# Designing a Binder for a Mixed Greasy and Charged Surface

The target is ejaculatory bulb-specific protein 3 from the cricket Anabrus simplex. The site used here poses a chemical problem: greasy residues (I30, V35, L41, L44) sit among charged ones (K26, R40, K55, E58, D59). A binder has to cover the first group without stranding the second.

Target sequence: MSRTAVLCVVLAVLGLTSAEDKYTDKYDSIDLKGVLTNDRLRNLYVNCLLGTVTKCPEDVKALKSILPEALETNCAKCSEKQKQTMREIAVYLKKNHPADFEKLAEKYDPDGIYRARHPEI

The binder is an 89-residue minibinder. Its helix 2 lies near I30, P57, E58 and D59, helix 3 and the loop after it face K55, and helix 4 and the next loop run along N38 and R40.

Starting design: MTAAEKFADFLLMLIEEGKNADENSPLFSFYKDVKLFLQPFGGLDIETVTREEALALAEEYGPEDFAQVIDTEEKLAIYYRKYEEFLAQ

Predicted starting complex, target first:
């Protein structure tokens, strides 16, 4: 077995070739439905994501930093929980707060790529 | 004592009060708002938060930021009354 073939096997066993570059799970325990059904918190989150306010909760700052990539890549770096949460939040906002949904979609999914992949939204 | 230290200690008092809150109490919804502040603003778990973590949160996010979590006038009145009473000690 050549040294090159051995190195490839070792890297695969260590997971280096499959890159476990995932988004943080620090905020996964947050009750996002509780946040979004609270009118004042929802407005703060939306305004933070749109950039119309600058003092933002830590979780939405983290979300803002990853959201363009997450939507473009169909949440490739997301856990299954995070993928489900993103779909559920999109459905909730489109149904219950469509003006906010449209502004966020225009900013973060301008080509409609994520929405085309998720017709339930 | 700094404003951040006072607010952090106030939050810790509310966390302790909430542990014993009756879920049928009108205050129960208010104690749930403490969680809605700790988690989004600080990434903190209400069950395990330490004074050091609460102080770090309070250095960046103050009483006015907590007020933004509170979605009813009744709960805002409860919040301001409790904070005024705490500061008067």
């Amino acid at each position: 077995m050549s040294r090159t073939a051995v190195l490839c096997v070792v890297l695969a066993v260590l997971g280096l070739t499959s890159a476990e570059d995932k988004y943080t799970d620090k905020y996964d325990s947050i009750d996002l439905k509780g946040v979004l059904t609270n009118d004042r918190l929802r407005n703060l989150y939306v305004n933070c994501l749109l950039g119309t306010v600058t003092k933002c909760p830590e979780d939405v700052k983290a979300l803002k930093s990853i959201l363009p990539e997450a939507l473009e890549t169909n949440c490739a770096k997301c856990s299954e929980k995070q993928k489900q949460t993103m779909r559920e939040i999109a459905v909730y906002l489109k149904k219950n707060h469509p003006a906010d949904f449209e502004k966020l979609a225009e900013k973060y999914d301008p080509d409609g790529i994520y929405r085309a992949r998720h017709p339930e939204i | 004592m700094t404003a951040a230290e006072k607010f952090a200690d106030f939050l810790l008092m509310l966390i302790e009060e909430g542990k014993n809150a009756d879920e049928n109490s009108p205050l129960f919804s208010f104690y749930k708002d403490v969680k809605l502040f700790l988690q989004p603003f600080g990434g903190l778990d209400i069950e395990t938060v330490t004074r050091e973590e609460a102080l770090a949160l309070a250095e960046e996010y103050g009483p006015e930021d907590f007020a933004q979590v509170i979605d009813t006038e009744e709960k805002l009145a409860i919040y301001y009354r409790k904070y005024e009473e705490f500061l008067a000690q």

The structures and binding effects described here are plausible, but all are computed and none has been measured. Each variant is built on the running best, and its mutations are carried forward only if it is superior.

## Helix 2 at P57, helix 4 at N38

Problem: The binder's F41, on helix 2, packs against the target's P57, while E64, on helix 4, only grazes K55. What happens with an acid at 41 and a neutral amide at 64, F41D + E64Q?

Solution: The variant is inferior by the score, so the running best stays. D41 now hydrogen-bonds to the target's N43, Q64 finds no lasting partner, and the whole pose shifts. A likely factor is that a charged side chain cannot replace F41's greasy contact with P57.

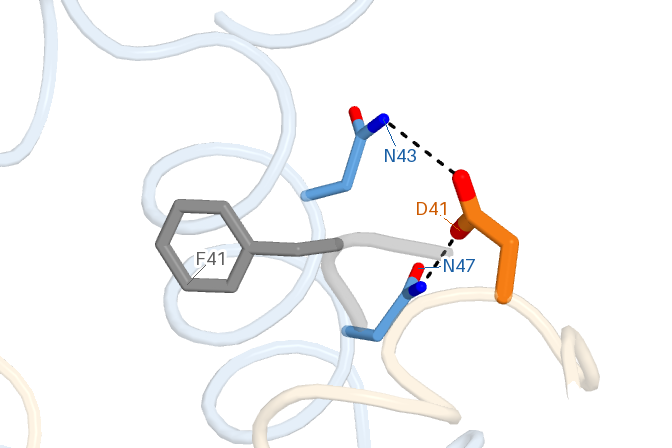
F41D beside the target's N43 and N47, with the old side chain gray, the new one orange and the target's residues blue. The close-ups each come from a single predicted structure, whose polar contacts are dashed; the text follows the consensus of the predictions, so the two can differ.

Problem: V69, on helix 4, holds the target's N38 through a backbone hydrogen bond. Can its side chain grow into a ring, V69F?

Solution: By the score this variant is far inferior, and V69 stays. F69 has no reliably predicted position, so the contacts cannot settle why. The larger side chain may simply be hard to fit.

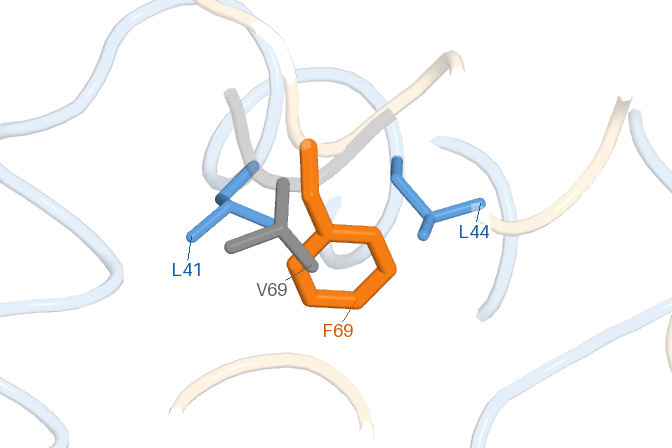
V69F, drawn with the target's L41 and L44.

Problem: Back at position 41, how much does the aromatic ring matter? F41S swaps it for a small, polar side chain.

Solution: It is far inferior by the score to the running best, which is kept. The model does not place S41 with confidence, but serine is too small and polar to offer P57 the greasy surface that phenylalanine does, which probably contributes.

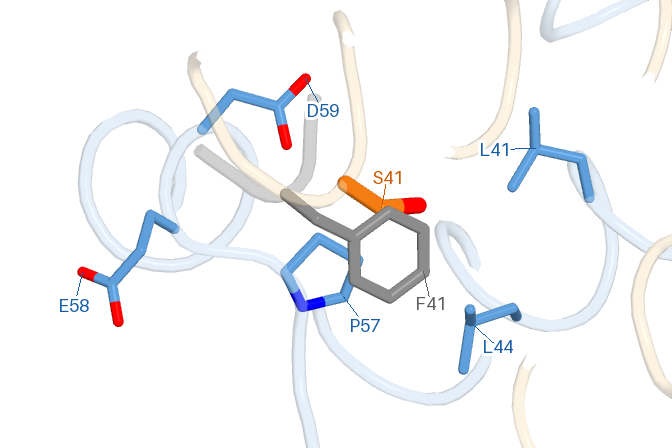
F41S, drawn with the target's L41, L44, P57, E58 and D59.

Problem: L36, earlier on helix 2, lightly brushes the target's D31, V35 and L41. What if it becomes aromatic while position 41 loses its ring, L36Y + F41P?

Solution: The pair is far inferior by the score, and neither mutation is kept. Neither new side chain has a dependable predicted position. Proline tends to disturb helices, a plausible cause, but the two mutations cannot be separated here.

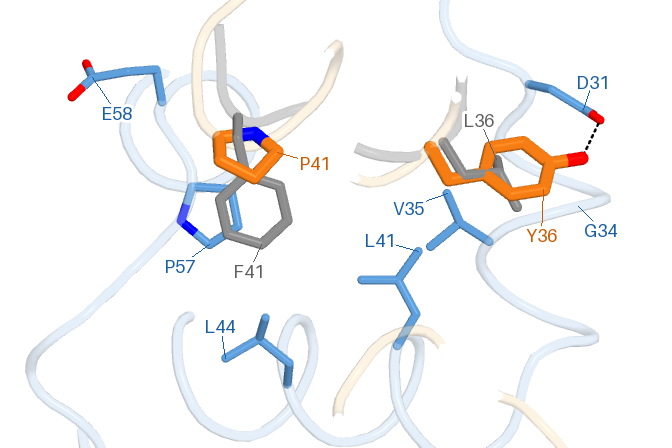
L36Y and F41P, drawn with the target's D31, G34, V35, L41, L44, P57 and E58.

## Helix 4 and its neighbors, from K55 to R40

Problem: E64 sits at the edge of the interface, with only a glancing contact to the target's K55. Does reversing its charge matter, E64R?

Solution: Hardly: the variant is about level with the running best, which stays as it was. R64 makes no lasting contact. Elsewhere, the binder's E73 gains a salt bridge with the target's R40, while D71 loses its packing on N38. Position 64 appears to be too far out to weigh heavily.

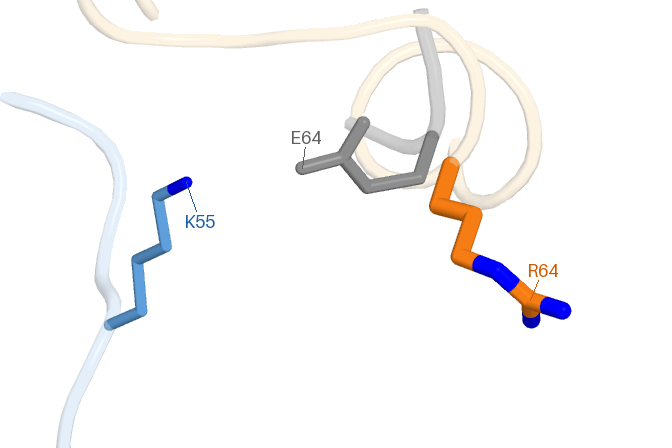
E64R, drawn with the target's K55.

Problem: Could another greasy side chain do the work of F41? F41L tests this alongside Q68N, a shortening of a helix 4 residue that skims the target's R40, L41 and L44.

Solution: The double variant is far inferior by the score, and the running best is unchanged. Neither replacement is confidently placed. Leucine is greasy but lacks the flat ring, which may count against it, though Q68N could equally be responsible.

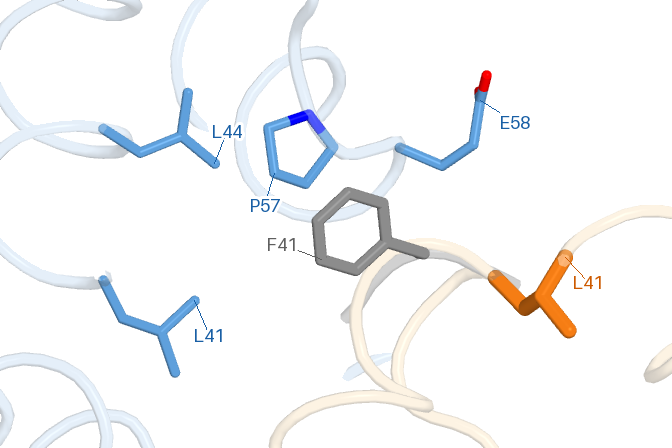
F41L, drawn with the target's L41, L44, P57 and E58.

Problem: Methionine is long, flexible and greasy. Can it stand in at 41 while I70, whose backbone hydrogen-bonds to the target's R40, becomes aromatic, F41M + I70F?

Solution: This too is far inferior by the score, and both original residues remain. With no trustworthy position for either new side chain, the contacts offer no explanation, and the loss cannot be assigned to one mutation.

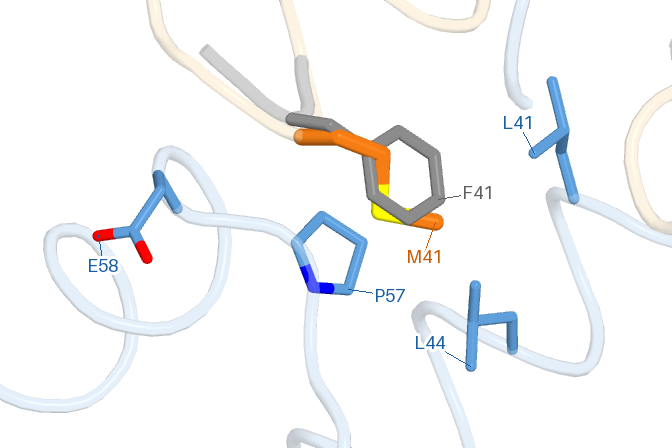
F41M, drawn with the target's L41, L44, P57 and E58.

Problem: D71, in the loop after helix 4, rests against the target's N38. Would a large aromatic make more of that spot, D71Y?

Solution: The variant is far inferior by the score, so D71 is retained. Y71 has no clear predicted position. Losing the N38 contact is unlikely to be the whole story, since E64R loses it too at little cost; the bulk of tyrosine is a likelier suspect.

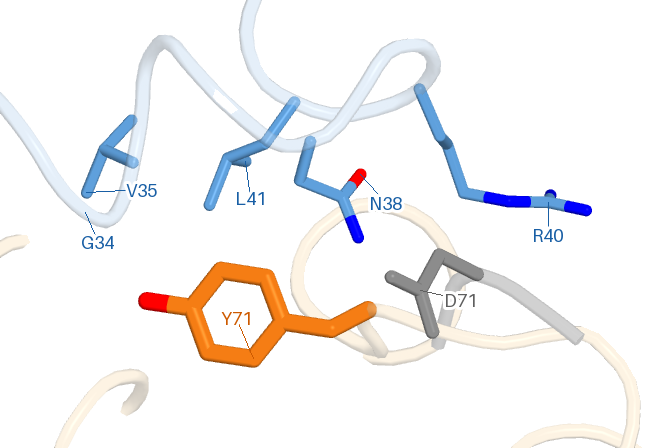
D71Y, drawn with the target's G34, V35, N38, R40 and L41.

## The end of helix 2, facing E58 and D59

Problem: P40 shares backbone hydrogen bonds with the target's E58 and D59, both acidic. Does a positive side chain suit this place? P40K is tried with L76F, which enlarges a helix 5 residue that just reaches R40.

Solution: The combination is far inferior by the score, and the running best holds. Opposite charges should attract, but K40 has no confident predicted position, so no such pairing can be claimed. Nor can the two mutations be told apart.

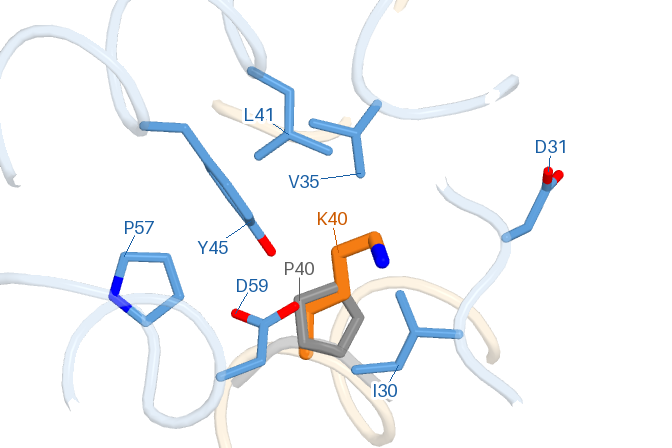
P40K, from the variant with L76F, drawn with the target's I30, D31, V35, L41, Y45, P57 and D59.

Problem: What does the same lysine do with a different partner? P40K + Q68E places it with a new negative charge on helix 4, near the target's R40.

Solution: Again the variant is inferior by the score, though by less, and nothing is carried forward. Both new side chains are poorly defined in the model. Charges that look complementary on paper do not show up here as predicted contacts.

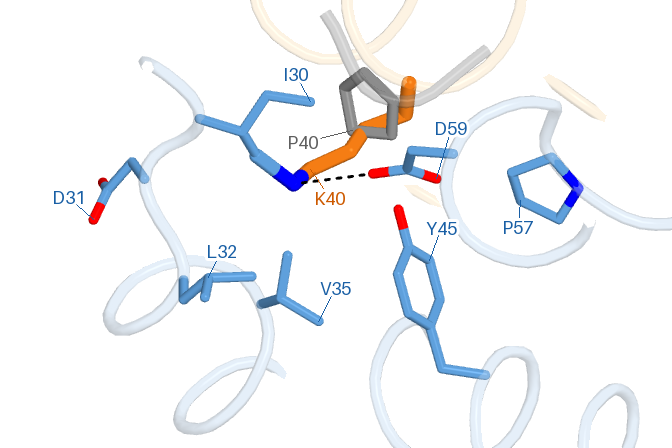
P40K, from the variant with Q68E, drawn with the target's I30, D31, L32, V35, Y45, P57 and D59.

Problem: And a negative side chain at 40? P40E comes with F41Y, which keeps the ring but adds a hydroxyl.

Solution: The pair is inferior by the score, and P40 and F41 stay. Y41 still packs on P57, and E40 keeps the backbone bonds while adding contact with I30 and a hydrogen bond to Y45. But E40 also lies close to the target's D59, and that like-charge repulsion probably offsets some of the gain.

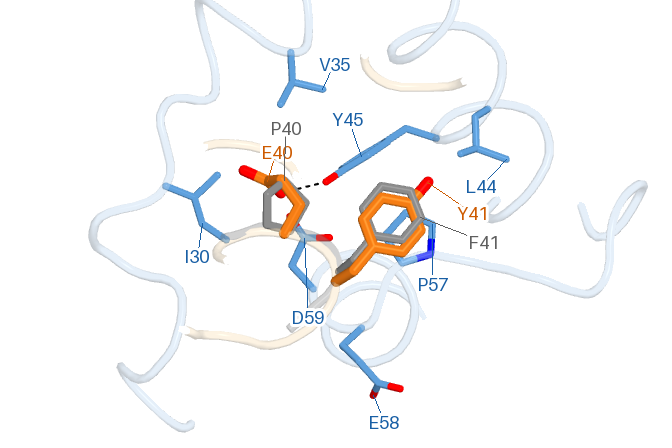
P40E and F41Y, drawn with the target's I30, V35, L44, Y45, P57, E58 and D59.

Problem: What if position 40 carries no side chain at all? P40G does this, joined by E64V, which makes the outlying position 64 greasy.

Solution: The variant is far superior by the score and becomes the running best, carrying both mutations. G40 keeps its backbone bonds with E58 and D59, and V64 has no steady contact. Nearby, F41 now also packs on L41 and L44, and Q39 hydrogen-bonds to the backbone of K26. Y61 loses its bond to E58, D65 its packing on K55, and A67 its backbone bond to R40. Fuller greasy contact by F41 may help, but the credit cannot be divided between the mutations.

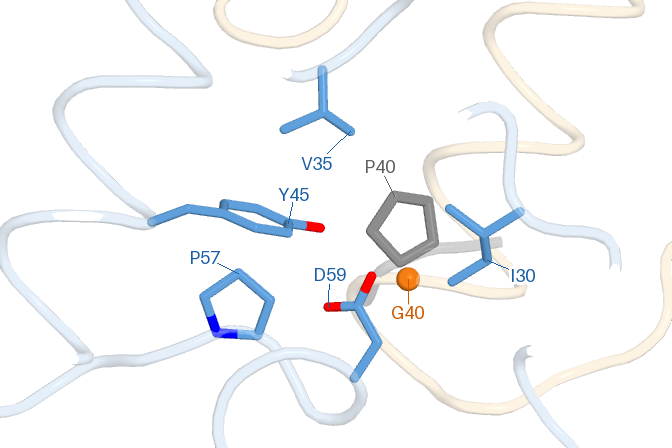
P40G, drawn with the target's I30, V35, Y45, P57 and D59.

## The reach from helix 2 to K26, Y27 and I30

Problem: Q39 now hydrogen-bonds to S29 and the backbone of K26, and packs on I30. Can larger rings do better, Q39W + G40H?

Solution: Together they are inferior by the score, and Q39 and G40 remain. W39 packs on K26 and Y27 but gives up I30 and Q39's hydrogen bonds. H40 gains contacts with I30, Y45 and D59, yet F41 loses its backbone bond with E58 and Q68 its backbone bond to N38. The added bulk may disturb these neighbors.

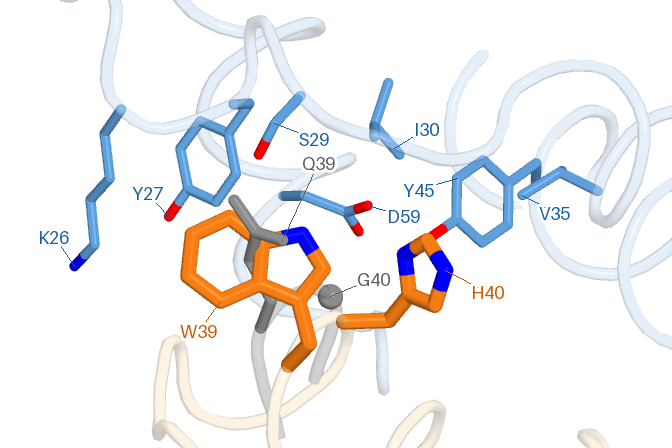
Q39W and G40H, drawn with the target's K26, Y27, S29, I30, V35, Y45 and D59.

Problem: On helix 4, D65 forms a salt bridge with the target's K55, and Q68 bonds to N38 through its backbone. Are small adjustments tolerated, D65E + Q68A?

Solution: No, the variant is far inferior by the score, and the running best stands. Yet E65 keeps the salt bridge and A68 keeps the backbone bond, so the listed contacts do not explain the result.

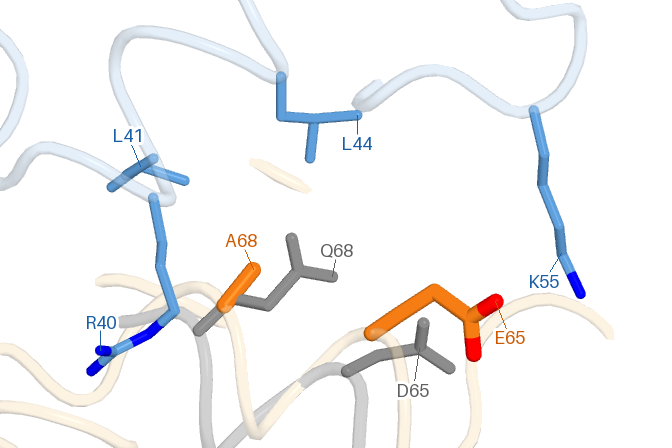
D65E and Q68A, drawn with the target's R40, L41, L44 and K55.

Problem: Q39 is polar but lies beside greasy I30. What if it trades its hydrogen bonds for a purely greasy side chain, Q39L?

Solution: Q39L is far superior by the score and joins P40G and E64V in the running best. L39 packs on Y27 and I30. This comes despite losing Q39's hydrogen bonds, D65's salt bridge with K55 and D71's contact with N38. A greasy side chain probably suits these two neighbors better than a polar one.

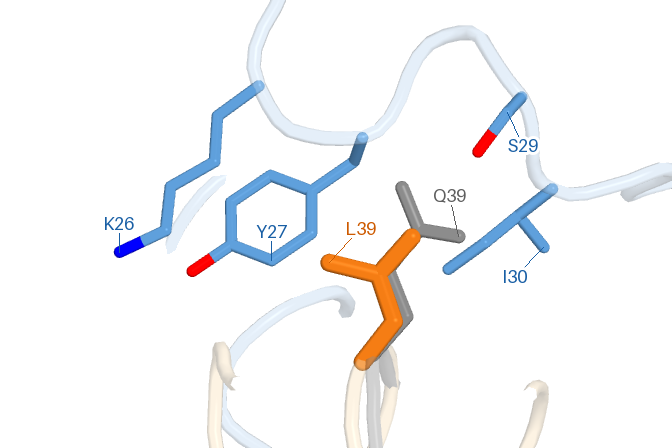
Q39L, drawn with the target's K26, Y27, S29 and I30.

Problem: Does position 40 accept a small polar side chain, and 69 a longer greasy one, G40N + V69M?

Solution: The pair is far inferior by the score, leaving G40 and V69 in place. Neither new side chain is reliably positioned, so the contacts cannot say which mutation does the harm.

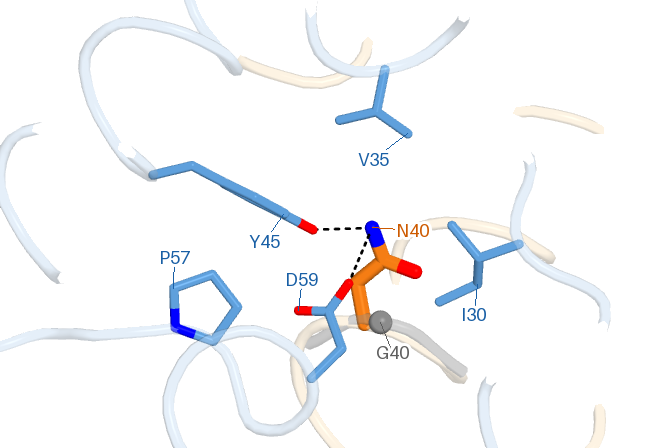
G40N, drawn with the target's I30, V35, Y45, P57 and D59.

## The finished interface

The overall best is the starting design with Q39L, P40G and E64V, far superior to the start by the score.

Final design: MTAAEKFADFLLMLIEEGKNADENSPLFSFYKDVKLFLLGFGGLDIETVTREEALALAEEYGPVDFAQVIDTEEKLAIYYRKYEEFLAQ

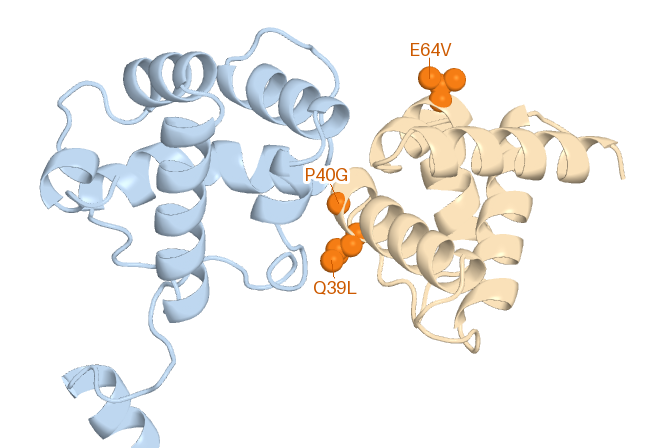
The whole final complex, with the target pale blue, the binder pale orange and the changed side chains as orange spheres.

## What this target wants from a binder

The predictions favor a greasy helix 2. Position 39 calls for leucine against Y27 and I30, a gain seen with that mutation alone. Position 41 calls for phenylalanine, which packs on L41, L44 and P57 in the final model. Serine alone is far inferior there, and aspartate, proline, leucine, methionine and tyrosine all fall short too, though each arrives with another mutation.

Between them, position 40 seems best with glycine, whose backbone bonds with E58 and D59. Lysine, glutamate, histidine and asparagine there all belong to inferior variants, but always in company, so the case against side chains is suggestive rather than proven.

Along helix 4 and the following loop, backbone bonds from Q68 and V69 to N38, and from I70 to R40, help carry the interface. Valine is favored at 69, where phenylalanine alone is far inferior, and a bulky tyrosine at 71 is best avoided. D65 and Q68 are safest left alone, though the reason is unclear. Position 64 tolerates a change of charge, so it is a poor place to look for large gains.